# Refining a nanobody against a RelE family toxin

The starting design is a nanobody (VHH) that sits against a largely helical patch of its target, the type II toxin-antitoxin system RelE family toxin from Rhodoluna limnophila. Every structure and outcome here is a computed prediction, not a laboratory measurement.

Target sequence: MPQYTVEYRASAQRALLTELPLKIALAAEAFINGPLRENPQRVGKKLGKEFSRLWSARLATYRIIYEIREEQIVIVVVDVRHRAHVYAARRITG

Starting nanobody: EVQLVESGGGLVQPGGSLRLSCAASGFTFSEHYMSWVRQAPGKGLEWVSYITALLGLTNYADSVKGRFTISRDNSKNTLYLQMNSLRAEDTASYYCARNGDYPYSFDVWGQGTLVTVSS

Predicted structure:
């Protein structure tokens, strides 16, 4: 099966580099580099409504927000945020 | 037994280049963010750069951005710092450090390698 190339929006980069507790950031990196790249449709679910092009995968109390670009075989990681903040519209769309 | 051992320091002319290496042992290297931190003679510690564990995302101090490149090889348990366009102000002992629970928190340190940039 093809592995997806992973790209990162600025918000995801900030999360992984500076904002997340490092235990969570490490877990997020492992998930992105493994299960997410292997099968992004299986490990997450589509968000609804105005976020219908985005997906969310569970990582403990955090969520990895991403978009799948099937034609290019690319996953764009948009953000990694606490589940209480998943629907903060500004950061999800950025 | 957790160890970080730096190498590659030396005397270099302004504008020159050096590549530092840091050999890690006694822990699972690929599970940790890693940093370079430097200390100029008679000065405090200055964080230089860090790199994430698996995805290769990097961050740099403004003073080195564009001139220094951090990298890692998890199969060799080795951290690197490529230093280009060196200036006298880069003269320092360079330490390999393992990041702790927070950015700019360091829980394991190497012994350092001296870089001297001088005509």
């Amino acid at each position: 099966m093809p592995q997806y190339t992973v790209e990162y929006r600025a918000s995801a980069q900030r999360a992984l580099l500076t904002e997340l507790p490092l235990k969570i950031a490490l877990a997020a990196e492992a998930f992105i580099n493994g299960p997410l790249r292997e099968n992004p449709q299986r490990v997450g679910k589509k968000l609804g409504k105005e976020f219908s092009r985005l997906w969310s995968a569970r990582l403990a109390t955090y969520r990895i927000i991403y978009e799948i670009r099937e034609e290019q075989i690319v996953i764009v990681v948009v953000d990694v945020r606490h589940r209480a903040h998943v629907y903060a519209a500004r950061r999800i769309t950025g | 037994e957790v160890q970080l051992v730096e190498s590659g320091g030396g005397l270099v002319q302004p504008g020159g280049s050096l590549r530092l290496s840091c050999a890690a042992s006694g822990f699972t290297f690929s599970e940790h963010y890693m940093s370079w931190v430097r200390q100029a003679p008679g000065k405090g510690l200055e964080w230089v750069s860090y790199i994430t564990a698996l995805l290769g995302l990097t961050n740099y101090a403004d003073s080195v951005k564009g001139r220094f490149t951090i990298s890692r090889d998890n199969s060799k348990n080795t951290l690197y710092l490529q230093m280009n366009s060196l200036r006298a102000e880069d003269t320092a002992s360079y330490y390999c450090a393992r990041n702790g629970d927070y950015p700019y928190s360091f829980d394991v340190w190497g012994q350092g390698t001296l870089v001297t940039v001088s005509s």

Residues are numbered sequentially along each chain, not by an antibody scheme.

CDR2 supplies most of the interface. The binder's T52 and the backbone of its A53, L54 and L55 form hydrogen bonds with target E29. Around them, binder L54 rests against target E29 and A30, binder L55 against target Y8, E29, I32 and N33, and binder L57 against target Y8, L16 and L17. Binder Y33 and Y50 hydrogen-bond to the backbone of target L16 and L17, respectively, while P103 in CDR3 meets target T18.

Each trial makes one or more swaps in the incumbent, the best design so far.

## Trial 1

Swapping T to K at position 52 makes the modelled interface deteriorate sharply. The threonine lies against target L17 and hydrogen-bonds to target E29, whereas the lysine variant cannot be placed reliably. Lysine might seem a natural partner for glutamate, but it is probably too long for this spot.

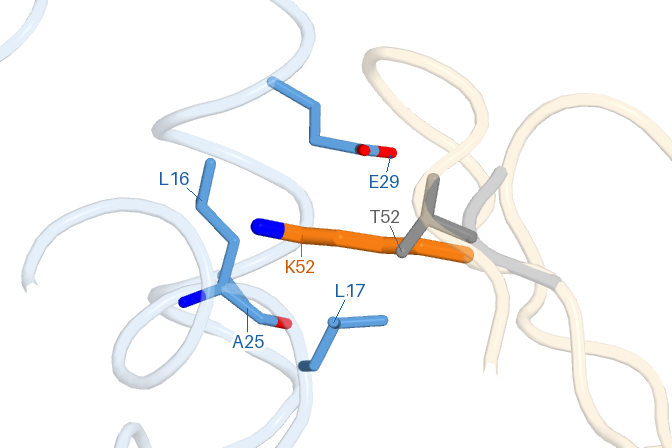
T (gray) to K (orange) at position 52, with the variant laid onto the earlier pose and target L16, L17, A25 and E29 in blue. Each close-up shows one of several predicted models, with close polar atoms joined by dashes; some don't hold up in repeat predictions, and the text doesn't count them.

## Trial 2

With L to F at position 55, the modelled interface deteriorates severely. The leucine nestles among target Y8, E29, I32 and N33; with phenylalanine, no convincing binding position emerges. Both side chains are hydrophobic, so the ring's size or rigidity is the likely problem.

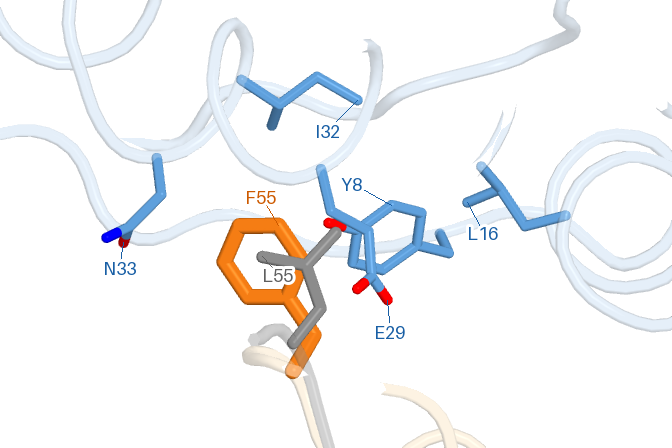
L to F at position 55, with target Y8, L16, E29, I32 and N33.

## Trial 3

Next comes L to F at position 54, and the modelled interface deteriorates greatly. The leucine covers target E29 and A30, while the variant's placement is uncertain. A rigid ring may fit this helix surface less easily.

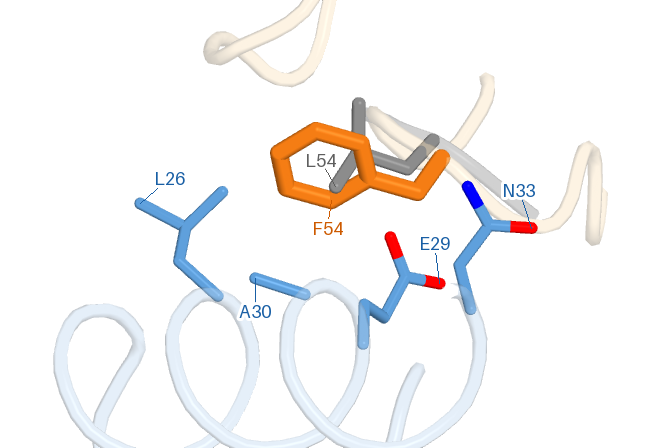
L to F at position 54, beside target L26, E29, A30 and N33.

## Trial 4

After Y to G at position 102, the modelled interface improves, and this variant becomes the incumbent. Old and new residues alike only graze target L22, so contacts do not explain the gain. Glycine may let CDR3 adopt a more comfortable shape.

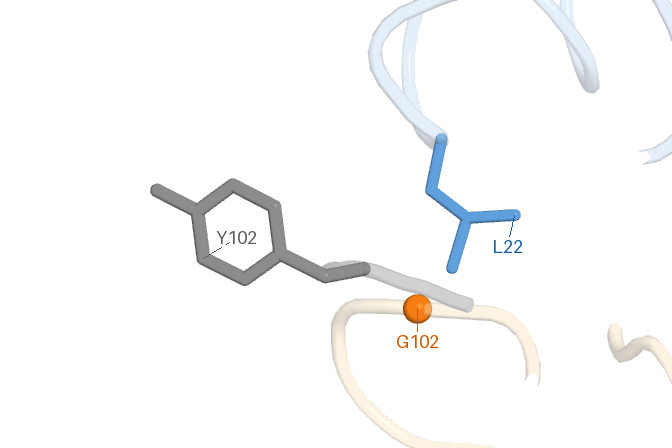
Y to G at position 102, near target L22.

## Trial 5

This trial pairs H to Y at position 32 with L to K at position 57, and the modelled interface deteriorates sharply. Binder H32, in CDR1, has no consistent contact, but the incumbent's L57 lies across target Y8, Q13, L16 and L17. The variant has no dependable pose. Putting a charge on that mostly hydrophobic patch is a plausible cause, though neither swap is tested alone.

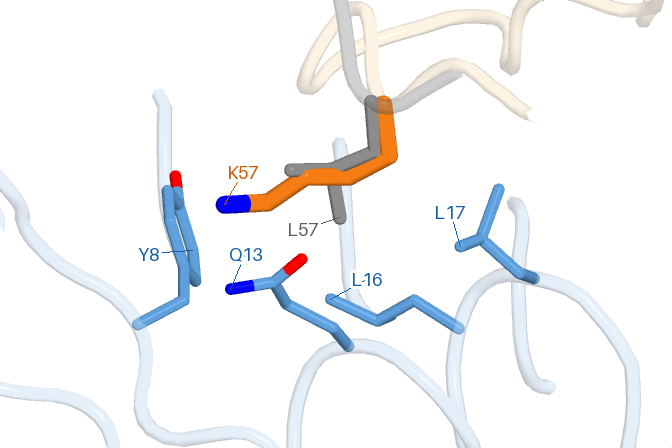
L to K at position 57, with the variant laid onto the earlier pose beside target Y8, Q13, L16 and L17.

## Trial 6

When E to L at position 31 accompanies L to W at position 55, the modelled interface deteriorates severely. Binder E31 only brushes target L26, whereas binder L55 is closely surrounded, and the variant finds no reliable position. Crowding by tryptophan would agree with trial 2, but the swap at 31 may contribute.

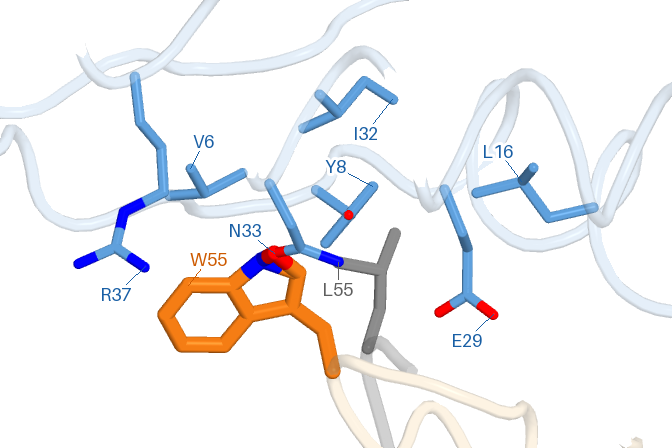
L to W at position 55, among target residues including Y8, E29, I32 and N33.

## Trial 7

Changing Y to G at position 33 causes the modelled interface to deteriorate greatly. This CDR1 tyrosine hydrogen-bonds to the backbone of target L16 and leans on target L22 and L26. Glycine offers neither hydroxyl nor ring, which probably explains why the binder's placement becomes uncertain.

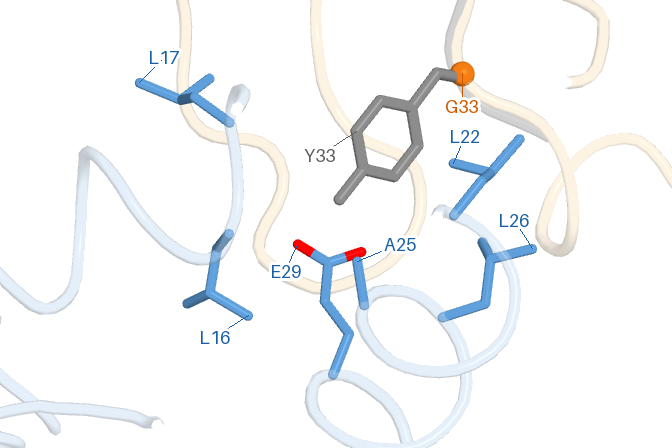
Y to G at position 33, with the variant laid onto the earlier pose near target L16, L22 and L26.

## Trial 8

The swaps are Y to N at position 50 and L to F at position 57; the modelled interface deteriorates sharply. Asparagine loses the tyrosine's hydrogen bond to the backbone of target L17 and hardly reaches that residue. Phenylalanine keeps the leucine's partners, but binder L55 loses contact with target I32 and N33. Either the missing bond or a ring-induced shift of CDR2 could be responsible.

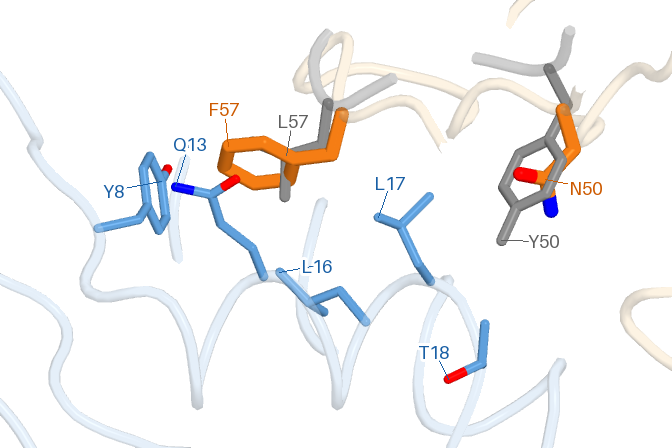
Y to N at position 50 and L to F at position 57, with target Y8, Q13, L16, L17 and T18.

## Trial 9

With D to R at position 101, the modelled interface deteriorates severely. The aspartate only skims target L22, yet the arginine variant cannot be placed with confidence. The contacts leave this unexplained; a larger, oppositely charged residue might disturb CDR3 itself.

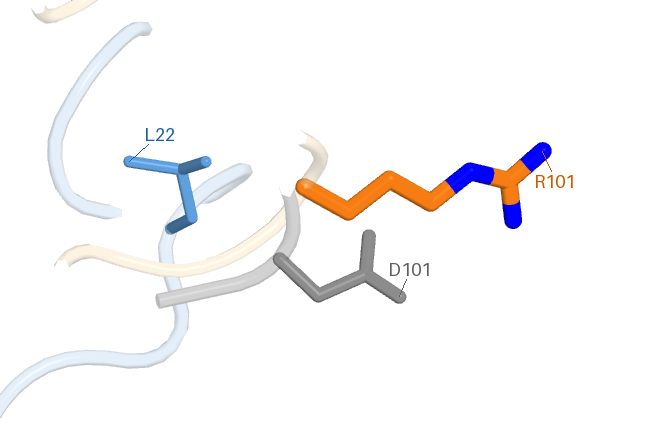
D to R at position 101, with the variant laid onto the earlier pose near target L22.

## Trial 10

Combining A to R at position 53 with L to M at position 54 makes the modelled interface deteriorate greatly. Both original residues hydrogen-bond to target E29 through their backbone, and the variant has no settled pose. The new side chains may distort this turn, though their effects cannot be separated.

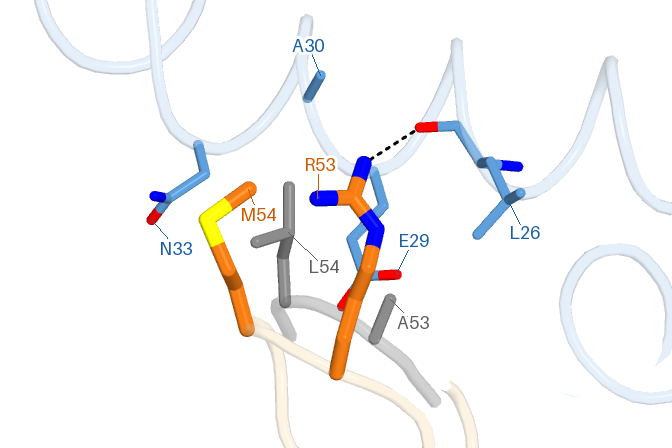
A to R at position 53 and L to M at position 54, with target L26, E29, A30 and N33.

## Trial 11

Here G to K at position 100 joins P to Y at position 103, and the modelled interface improves. The incumbent's proline only brushes target L17. Tyrosine instead lies against target L17, T18 and L22 and hydrogen-bonds to the backbone of target L20, its ring and hydroxyl suiting a leucine-rich stretch with an accessible main chain.

Position 100 grazes target L22 before and after. The contacts point toward the tyrosine, but the gain belongs to the pair, and both swaps join G102 in the new incumbent.

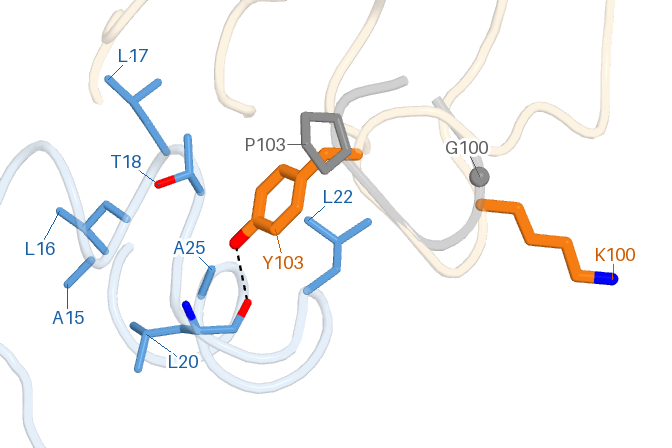
G to K at position 100 and P to Y at position 103, with target residues including L17, T18, L20 and L22.

## Trial 12

With E to N at position 31 and L to Y at position 57, the modelled interface deteriorates sharply. The binder adopts a different pose. Its residue 57 leaves target Q13, L16 and L17 for target L22 and L26, while its residue 31, formerly just touching target L26, hydrogen-bonds with target V6 and R37. New bonds need not help when they come with a rearranged interface.

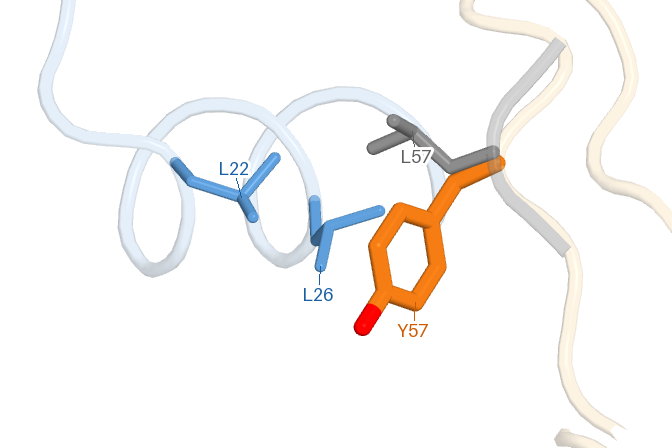
L to Y at position 57, with the old binder laid onto the new pose beside target L22 and L26.

## Trial 13

The swap of L to F at position 54 returns, now alongside the revised CDR3, and the modelled interface deteriorates. Phenylalanine keeps the leucine's contacts with target E29 and A30 and adds target N33, so contacts alone do not explain the loss. The setback is milder than in trial 3, perhaps because CDR3 now helps hold the pose.

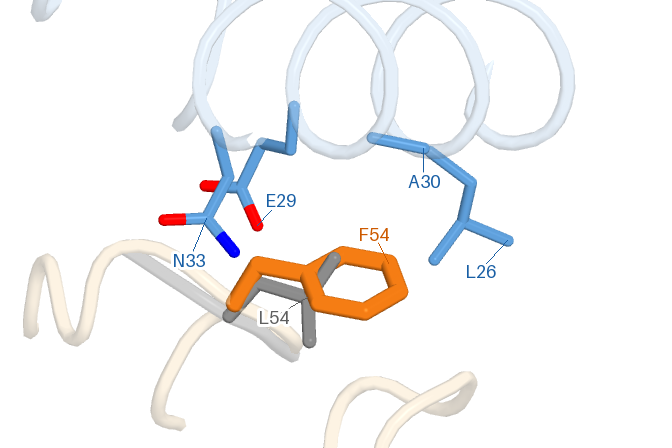
L to F at position 54, with target L26, E29, A30 and N33.

## Trial 14

Swapping D to E at position 101 leaves the modelled interface essentially unchanged, so the incumbent keeps its aspartate. Both acids make only glancing contact with target L22. Taken with trial 9, this suggests that a little extra length is tolerated when the negative charge stays.

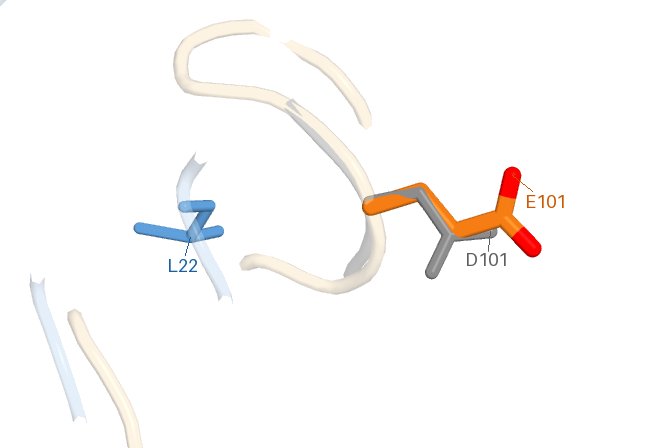
D to E at position 101, near target L22.

## Trial 15

Following Y to R at position 50, the modelled interface improves, and the swap is carried forward. Arginine gives up the ring's close fit against target L17 but keeps the hydrogen bond to its backbone. Meanwhile, binder T52 and N59 gain contact with target L17, and binder L57 with target Y8. A long, flexible donor may preserve the bond that asparagine loses in trial 8 while letting CDR2 settle closer.

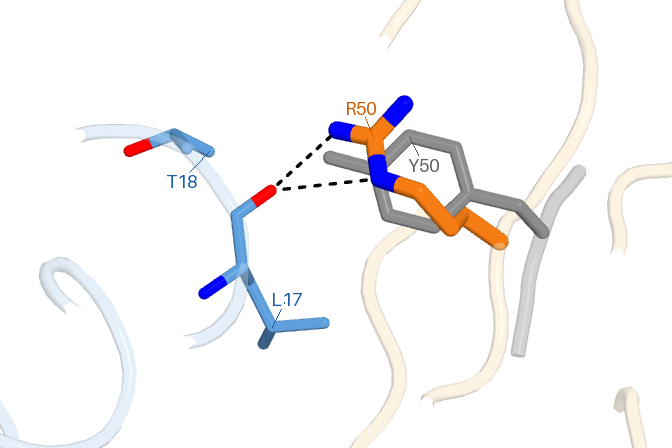
Y to R at position 50, beside target L17 and T18.

## Trial 16

With T to H at position 52, the modelled interface deteriorates severely. Threonine touches target L17 and hydrogen-bonds to target E29; the histidine variant has no trustworthy placement. Histidine can form hydrogen bonds too, so, as with lysine, size is the likelier obstacle.

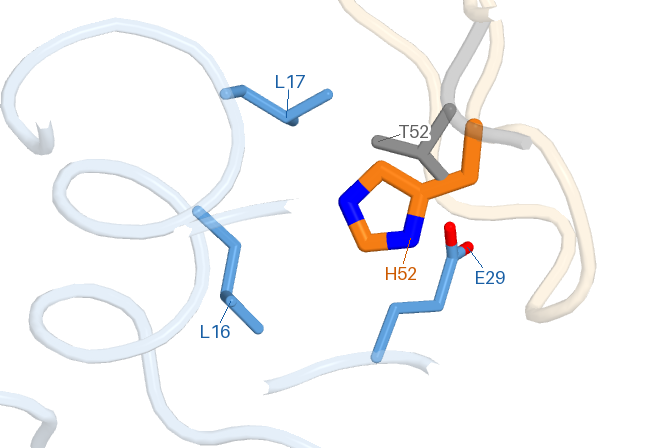
T to H at position 52, with target L16, L17 and E29.

## Trial 17

Changing N to R at position 99 makes the modelled interface deteriorate. Arginine rests against target L22, which asparagine only skims, and binder R50 gains side-chain contact with target L17. However, binder R50 and Y103 lose their hydrogen bonds to the target backbone, and Y103 slips off target L17. Those losses seem to outweigh the gains.

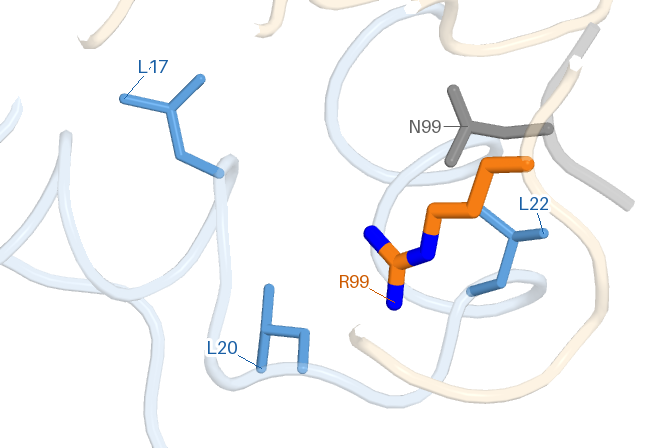
N to R at position 99, with target L17, L20 and L22.

## The resulting design

The best design is the incumbent from trial 15. It carries Y to R at position 50, G to K at position 100, Y to G at position 102 and P to Y at position 103. Its modelled interface is greatly improved over the start and is predicted with confidence.

Final nanobody: EVQLVESGGGLVQPGGSLRLSCAASGFTFSEHYMSWVRQAPGKGLEWVSRITALLGLTNYADSVKGRFTISRDNSKNTLYLQMNSLRAEDTASYYCARNKDGYYSFDVWGQGTLVTVSS

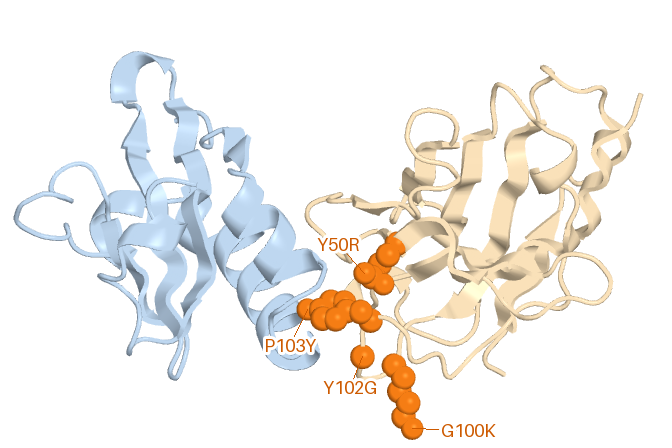
The whole final complex, with the target pale blue, the binder pale orange and side chains that differ from the start as orange spheres.

## What this target wants from a binder

The predictions favor a compact CDR2 turn around target E29, with a small hydrogen-bonding threonine at binder position 52 and backbone bonds from positions 53 to 55. They favor leucines at binder positions 54, 55 and 57 to cover the surrounding surface, although position 57 is only tested in paired swaps.

They also favor side chains that reach the target's backbone: binder Y33 to target L16, binder R50 to target L17, and binder Y103, introduced together with K100, to target L20. Both tyrosines also cover target leucines. Nearby in CDR3, glycine suits position 102 and either acid suits position 101.

The swaps to avoid, by these predictions, are bulky residues at binder position 52, aromatic rings at 54 or 55, glycine at 33, and arginine at 99 or 101. Extra contact appears to be a poor trade when it costs hydrogen bonds to the target's backbone.